The target is a Stork_head domain-containing protein from Cyclophyllidea.

Target sequence: MRLEEVIFQVICQVNMLEPTCSESRLYGHLANIYAEMQSHLPPRQSVYAAISALIKSGLIYYCGKSQQSHSELVVNDIEG

Starting antibody Fv, numbered sequentially along each chain: VH: DVQLQESGPSLVKPSQTLSLTCSVTGDPISSKSWSWIRKFPGNRLEYMGFVTKSGKTNYNPSLKSRISITRDTSKNQYYLDLNSVTTEDTATYYCANLQLDYWGQGTLVTVSA VL: DIVLTQSPATLSVTPGNSVSLSCRASQSVSDILHWYQQKSHESPRLLIKYADELESGIPSRFSGSGSGTDFTLSINSVETEDFGMYFCQQTSRKPWTFGGGTKLEIK

The two are predicted to dock like this:
Amino acid sequence: MRLEEVIFQVICQVNMLEPTCSESRLYGHLANIYAEMQSHLPPRQSVYAAISALIKSGLIYYCGKSQQSHSELVVNDIEG
Amino acid sequence: DVQLQESGPSLVKPSQTLSLTCSVTGDPISSKSWSWIRKFPGNRLEYMGFVTKSGKTNYNPSLKSRISITRDTSKNQYYLDLNSVTTEDTATYYCANLQLDYWGQGTLVTVSA
Amino acid sequence: DIVLTQSPATLSVTPGNSVSLSCRASQSVSDILHWYQQKSHESPRLLIKYADELESGIPSRFSGSGSGTDFTLSINSVETEDFGMYFCQQTSRKPWTFGGGTKLEIK
């Protein structure tokens, strides 16, 4: 499964319970997923590139203020 | 909210198996992945291995033939077994989650005749 | 194995001053490097993850920087509660490894 698809699924899961997904929350989920796959944790640059691609495609967007995290991720609910 | 507590013997003889328990409260152990770490005299830390949500394990190769990490989801506990110990295994042993943001208090295990 | 070399081994500082602690990796770990504090008779505490991301509940006087092989933990205006050991850890490649630590002590 591609990194973009993994990230999108994680943000979707978090958004079912919370209005936004912080990058910290996302990385915690990714750590567990990649440990389960017995694979190396992706570098943050790869994660950021995948997030950028998801935003560009209209599947997710950044919102919120730079308080605890510099970005909060939300799944776009307009038929995605 | 998640709390971890190590338990087990404080003294183990050479050639025996070191067996430790980590009791977890606040979350089901099946919801996360869990680690064992040890700290040797002289402040050297070693990551020993982890067990995943599905029960898969990953061990430091330096310990692979001697280490076993297992769990009992009904007791909300996971375990460390380290076989054939020597005095070089004397350390403080910690349980923690995979990301190491929740740690137990640590338990000192001395290996001595 | 990826070796993490921390320097200096011991750093003496007067409270109120700022310090920087170094962690150098034997090969690139990208940004997958984390910092921990351990005070006497306590368990390690996660401070910084992914080189520069401050863990929730950690005071803002702590910050991290770096990528690749050279990483820095900075403490702006050291407080008495900050004295203790500081470790870096990489989780880029298995086995996951820690640095040898830097002891931060009162001058």

All structures and effects described here come from computational prediction, and none has been measured.

## Variant 1: light-chain 56

What happens when light-chain Ser56, in CDR-L2, is swapped to Leu?

Result: Predicted binding is essentially unchanged, and the starting design remains the reference. Neither side chain keeps a steady contact with the target, so the added hydrophobic surface appears to go unused.

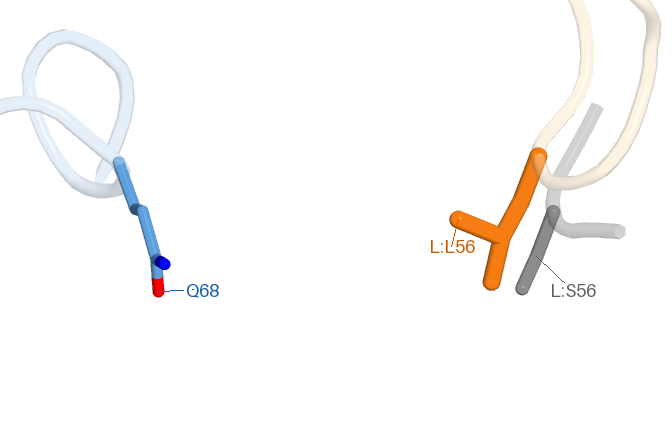
Light-chain Ser56 to Leu with target Gln68, showing the old side chain in gray, the new in orange and the target in blue. In every panel, a dashed line is a polar contact in that particular model; the description keeps to bonds found in a majority of the models.

## Variant 2: light-chain 50

How does the design fare with light-chain Tyr50 to Thr, in CDR-L2?

Result: It ranks worse, and the swap is dropped. Tyr50 lies against target Arg44 and hydrogen-bonds to it through its own backbone. With Thr, the complex cannot be modelled reliably. The ring may help seat this particular design, but there are no dependable new contacts to compare.

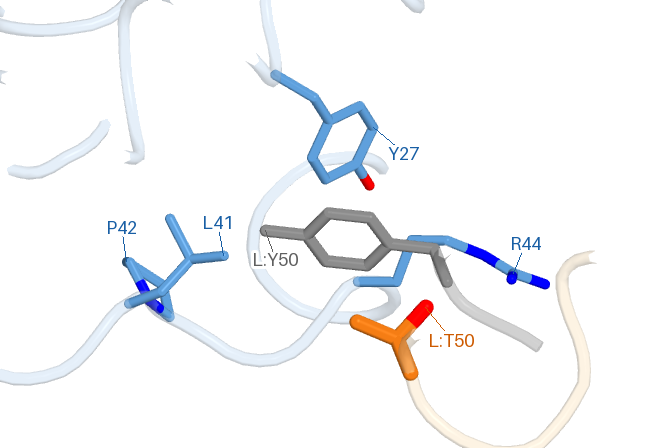
Light-chain Tyr50 to Thr with target Tyr27, Leu41, Pro42 and Arg44.

## Variant 3: heavy-chain 98 and 99

What follows from two swaps in CDR-H3, heavy-chain Leu98 to Val and Gln99 to His?

Result: The variant is predicted to bind far more weakly and is discarded. Leu98 covers target Ala31 and Ala35, while Gln99 touches Ala31 and hydrogen-bonds to the backbone of Gly28. The variant has no reliable placement. Shorter Val and more rigid His may fit these small helix residues poorly, though their effects cannot be separated.

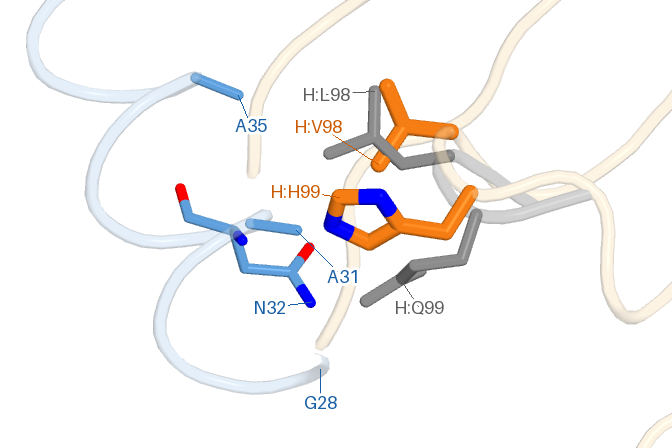
Heavy-chain Leu98 to Val and Gln99 to His, laid onto the earlier pose, with target Gly28, Ala31, Asn32 and Ala35.

## Variant 4: heavy-chain 32 and light-chain 49

What is the effect of heavy-chain Lys32 to Asn, in CDR-H1, with light-chain Lys49 to Trp, in the framework?

Result: Predicted binding is stronger, and this becomes the reference. The heavy-chain lysine only grazes target Asn32, whereas the new amide hydrogen-bonds to it. The light-chain lysine hardly reaches target Ser24, whereas the broad Trp ring rests on both Ser24 and Tyr27. Either swap, or both, could supply the gain.

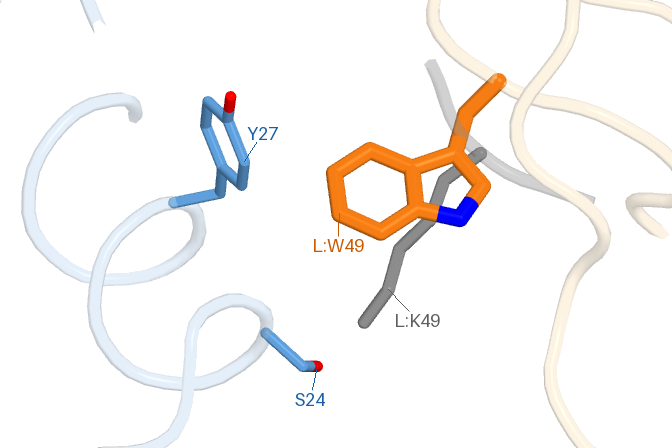
Light-chain Lys49 to Trp with target Ser24 and Tyr27.

## Variant 5: heavy-chain 50 and 98

What happens with heavy-chain Phe50 to Pro, in CDR-H2, and Leu98 to Val, in CDR-H3?

Result: The pair ranks far worse and is set aside. Both original side chains lie against target Ala35, and without them the binding arrangement is uncertain. Shrinking both probably strips hydrophobic cover from that alanine, and Pro may also distort the binder's backbone.

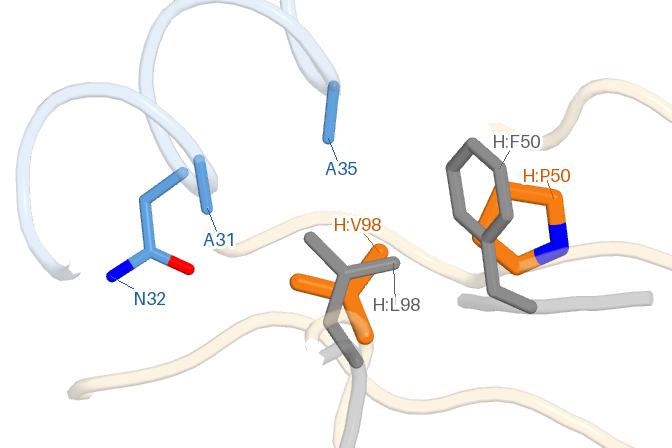
Heavy-chain Phe50 to Pro and Leu98 to Val with target Ala31, Asn32 and Ala35.

## Variant 6: light-chain 50

How does light-chain Tyr50 to Asn, in CDR-L2, compare with the reference?

Result: The swap is predicted to impair binding, so Tyr stays. In this reference, Tyr50 contacts target Tyr27, Leu41 and Arg44 and hydrogen-bonds to the backbone of Pro42. Asn makes only a hydrogen bond from its backbone to Arg44. Light-chain Ile32 also loses target Pro43. The lost packing seems to outweigh a salt bridge gained between light-chain Asp31 and target Arg44.

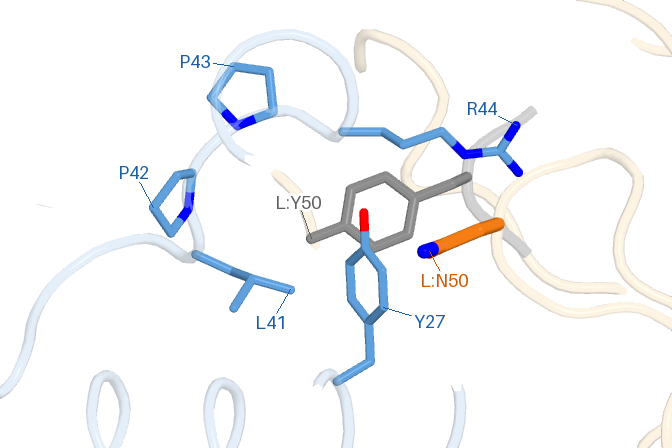
Light-chain Tyr50 to Asn with target Tyr27, Leu41, Pro42, Pro43 and Arg44.

## Variant 7: light-chain 53 and 94

What comes of light-chain Glu53 to Lys, in CDR-L2, with Lys94 to Thr, in CDR-L3?

Result: The variant is predicted to bind more tightly and becomes the reference. Reversing the charge at position 53 trades a salt bridge with target Arg44 for one with target Glu23. Lys94 only brushes target Gln38, Ser39 and His40, and Thr has no lasting contact. The new bridge is a plausible cause, but neither swap is tested alone.

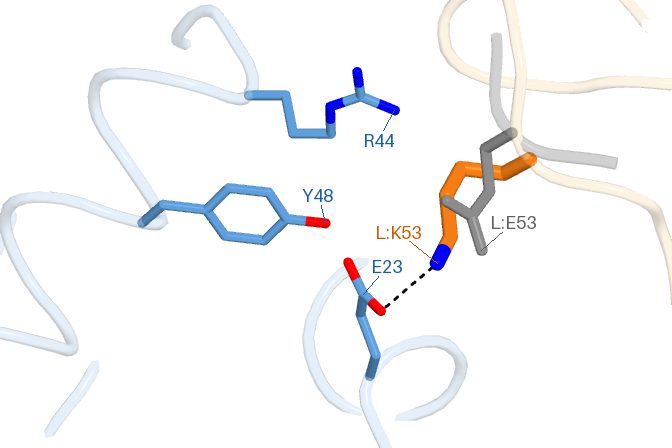
Light-chain Glu53 to Lys with target Glu23, Arg44 and Tyr48.

## Variant 8: light-chain 50 and 52

What is the effect of light-chain Tyr50 to Phe and Asp52 to Asn, both in CDR-L2?

Result: The variant ranks about level with the reference and is not adopted. Phe keeps the ring contacts with target Tyr27, Leu41 and Arg44 but, lacking a hydroxyl, loses the hydrogen bond to Pro42. Asn52 replaces a salt bridge to Arg44 with a hydrogen bond. Light-chain Asp31 gains a bond to the backbone of target Gln45, while light-chain Ile32 loses target Leu41. Neither the hydroxyl nor the charge appears essential here.

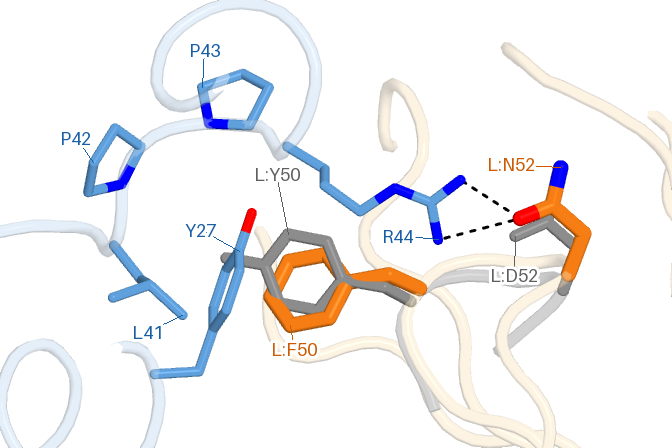
Light-chain Tyr50 to Phe and Asp52 to Asn with target Tyr27, Leu41, Pro42 and Arg44.

## Variant 9: heavy-chain 33 and light-chain 30

How does the design fare with heavy-chain Ser33 to Tyr, in CDR-H1, and light-chain Ser30 to Met, in CDR-L1?

Result: Predicted binding is far weaker, and neither swap is kept. Ser33 hydrogen-bonds to target Asn32 through both backbone and side chain, and Ser30 sits against target Pro43. No trustworthy complex emerges for the variant. A ring may crowd the close fit at Asn32, although Met could also contribute.

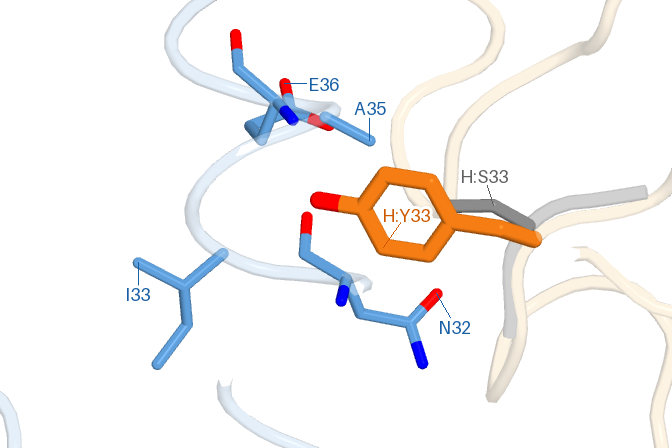
Heavy-chain Ser33 to Tyr, laid onto the earlier pose, with target Asn32, Ile33, Ala35 and Glu36.

## Variant 10: heavy-chain 32 and 99

What follows from heavy-chain Asn32 to Leu, in CDR-H1, with Gln99 to Pro, in CDR-H3?

Result: This variant ranks far worse, leaving the reference in place. Leu cannot form the amide's hydrogen bond and only skims target Asn32. Pro loses the bond to the backbone of target Gly28 and scarcely reaches Ala31. Heavy-chain Asn58 also loses its bond to target Gln38, and heavy-chain Leu98 leaves target Ala35, suggesting a wider loosening along the helix.

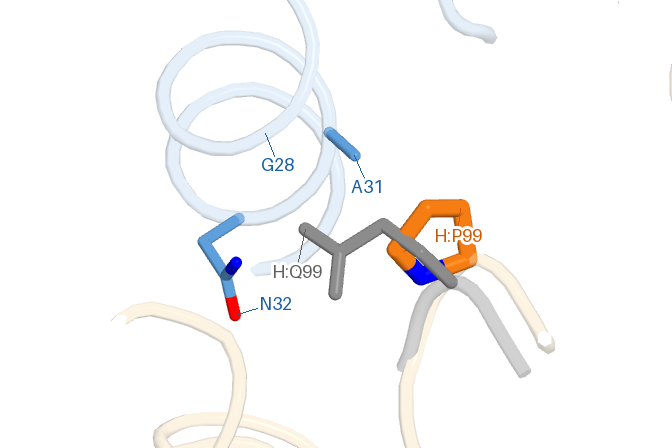
Heavy-chain Gln99 to Pro with target Gly28, Ala31 and Asn32.

## Variant 11: heavy-chain 53 and 98

What happens with heavy-chain Lys53 to Leu, in CDR-H2, and Leu98 to Phe, in CDR-H3?

Result: The pair is predicted to impair binding severely and is dropped. Lys53 lies along target Asn32 and bonds to Glu36 through its own backbone, while Leu98 contacts target Ala31, Asn32 and Ala35. The variant cannot be placed with confidence. Given the Val variants, position 98 may be sensitive to size in both directions, but it always changes alongside another residue.

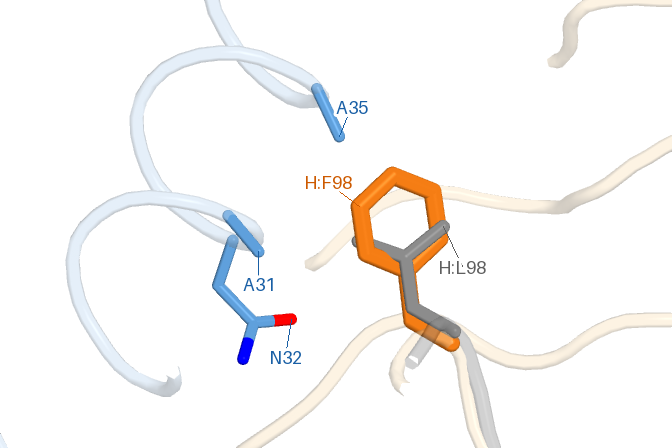
Heavy-chain Leu98 to Phe, laid onto the earlier pose, with target Ala31, Asn32 and Ala35.

## Variant 12: light-chain 49

How does light-chain Trp49 to Met, in the framework, compare with the reference?

Result: Predicted binding is about the same, and Trp is retained. Met gives up the contacts with target Ser24 and Tyr27, and heavy-chain Gln99 loses its bond to target Gly28. Meanwhile, light-chain Lys53 settles against target Glu23 and Tyr27, and light-chain Asp31 bonds to the backbone of target Gln45. These gains may offset the losses.

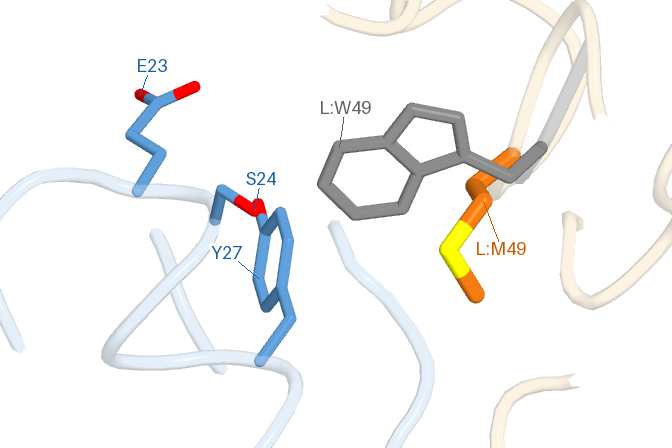
Light-chain Trp49 to Met with target Glu23, Ser24 and Tyr27.

## Variant 13: light-chain 50

What does light-chain Tyr50 to Thr, in CDR-L2, do in the current reference?

Result: It is predicted to improve binding and gives a new reference. Thr loses target Leu41 and Pro42, but keeps the packing on Tyr27 and Arg44 and the backbone bond to Arg44, and adds a side-chain hydrogen bond to that arginine. Light-chain Lys53 now also lies against target Arg44, and light-chain Asp31 bonds to the backbone of target Gln45, though heavy-chain Leu98 loses target Ala35.

The same swap ranks worse in the starting design. The swaps adopted since, perhaps nearby light-chain Trp49 and Lys53, may supply support that once depended on the ring.

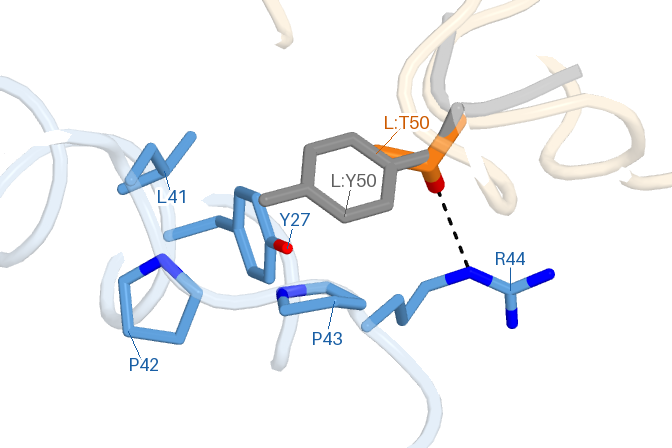
Light-chain Tyr50 to Thr with target Tyr27, Leu41, Pro42, Pro43 and Arg44.

## Variant 14: light-chain 31 and 51

What comes of light-chain Asp31 to Asn, in CDR-L1, with Ala51 to Thr, in CDR-L2?

Result: The variant is predicted to bind far worse and is not kept. Asp31 rests against target Pro43 and Arg44 and hydrogen-bonds to the backbone of Arg44 and Gln45. Ala51 has no steady contact, and both new residues merely graze Arg44. Light-chain Ser30 and Ile32 lose target Pro43, and heavy-chain Lys56 loses its bond to target Glu36, although heavy-chain Leu98 regains target Ala35. A carboxylate may accept these backbone bonds better than an amide does, or the bulkier Thr may displace the loop.

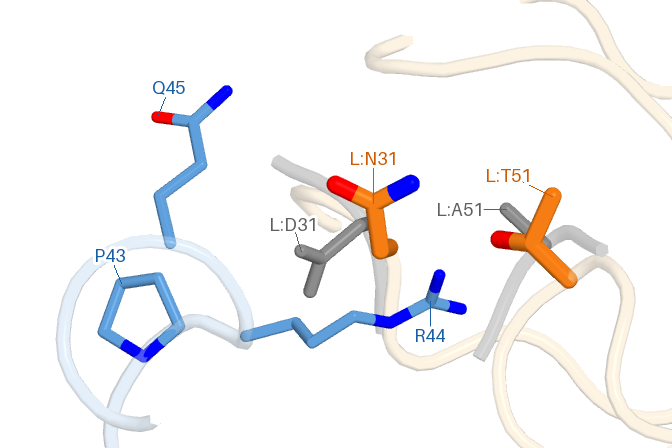
Light-chain Asp31 to Asn and Ala51 to Thr with target Pro43, Arg44 and Gln45.

## Variant 15: light-chain 54

What is the effect of light-chain Leu54 to Ile, in CDR-L2?

Result: The ranking hardly moves, and Leu stays. Neither residue engages the target steadily, so the different branching probably matters little to the interface.

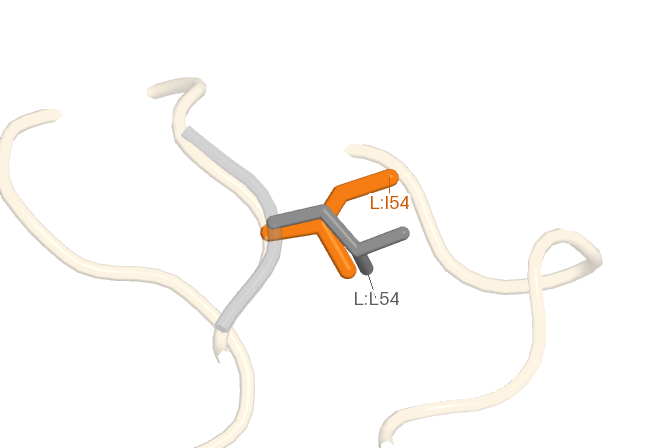
Light-chain Leu54 to Ile, with no target residue near enough to draw.

## Variant 16: heavy-chain 33 and light-chain 32

How does the design fare with heavy-chain Ser33 to Phe, in CDR-H1, and light-chain Ile32 to Val, in CDR-L1?

Result: Predicted binding is much weaker, and both swaps are dropped. Ser33 hydrogen-bonds to target Asn32, and Ile32 contacts target Pro43. The variant's position on the target is uncertain. As with Tyr, a ring at position 33 may be too large, but the shorter Val could share the blame.

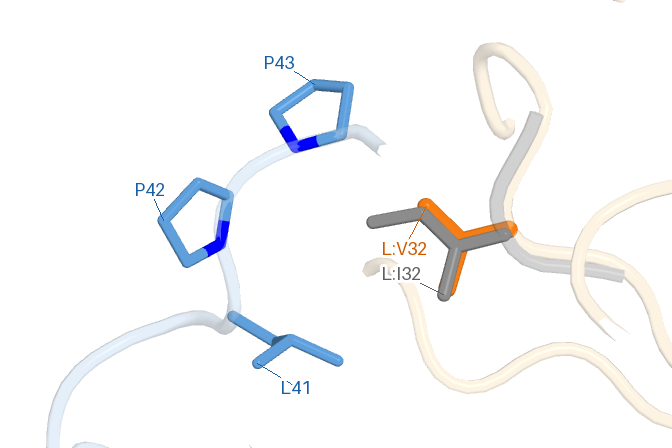
Light-chain Ile32 to Val, laid onto the earlier pose, with target Leu41, Pro42 and Pro43.

## Variant 17: light-chain 30 and 93

What happens with light-chain Ser30 to Lys, in CDR-L1, and Arg93 to Gln, in CDR-L3?

Result: The variant is predicted to bind about as well as the reference, which stands. Position 30 still touches target Pro43, and position 93 still touches target His40. Neither contact appears to depend on charge.

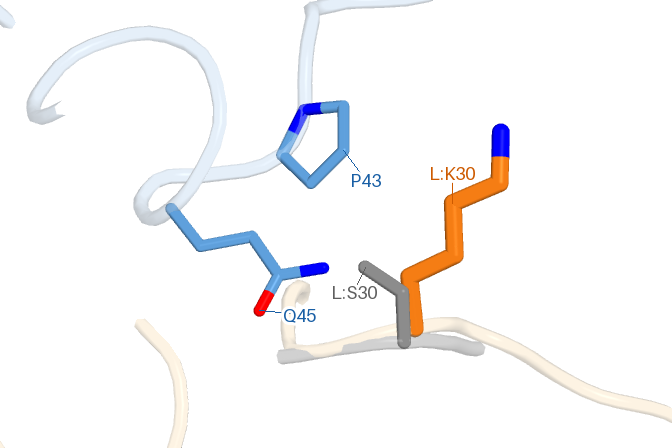
Light-chain Ser30 to Lys with target Pro43 and Gln45.

## What the predictions favor

The best design is variant 13, which ranks far better than the start and has a confidently predicted interface. It carries heavy-chain Lys32 to Asn and light-chain Lys49 to Trp, Tyr50 to Thr, Glu53 to Lys and Lys94 to Thr.

Final sequence: VH: DVQLQESGPSLVKPSQTLSLTCSVTGDPISSNSWSWIRKFPGNRLEYMGFVTKSGKTNYNPSLKSRISITRDTSKNQYYLDLNSVTTEDTATYYCANLQLDYWGQGTLVTVSA VL: DIVLTQSPATLSVTPGNSVSLSCRASQSVSDILHWYQQKSHESPRLLIWTADKLESGIPSRFSGSGSGTDFTLSINSVETEDFGMYFCQQTSRTPWTFGGGTKLEIK

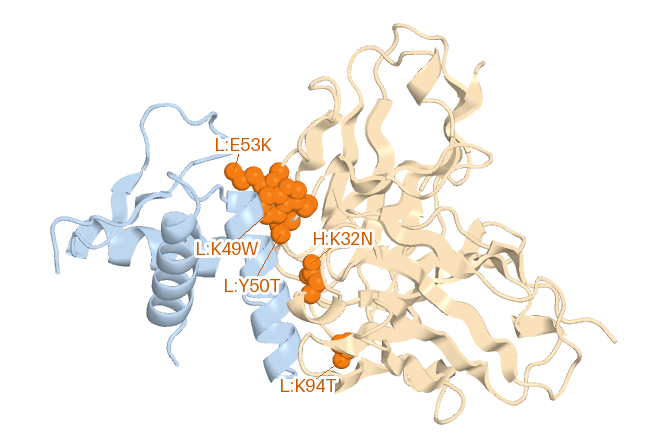
The final complex, with the target in pale blue, the binder in pale orange and side chains that differ from the start as orange spheres.

Along the target helix from Gly28 to Glu36, the predictions favor closely fitting heavy-chain residues. Compact polar Asn32 and Ser33 bond to target Asn32, and Gln99 reaches the backbone of target Gly28. Hydrophobic Leu98 and Phe50 cover target Ala31 and Ala35, respectively. The hydroxyls of heavy-chain Thr52 and Ser54 bond to target Glu36, and heavy-chain Asn58 bonds to target Gln38, though these positions are untested.

Around target Pro43 to Gln45, they favor light-chain Asp31 for backbone bonds, Ile32 for packing, and Asp or Asn at 52 facing target Arg44. Light-chain 50 suits an aromatic ring or, with the other adopted swaps present, Thr. Light-chain Lys53 complements target Glu23, while Trp49 covers target Ser24 and Tyr27, with Met ranking similarly.

The changes to avoid are rings at heavy-chain 33, resizing heavy-chain Leu98, proline at heavy-chain 50 or 99, and loss of hydrogen-bonding groups at heavy-chain 32 and 99 or of the carboxylate at light-chain 31. All of these cautions rest on paired swaps. Asn at light-chain 50 ranks worse on its own, and the swaps tried at light-chain 54 and 56 offer no predicted gain.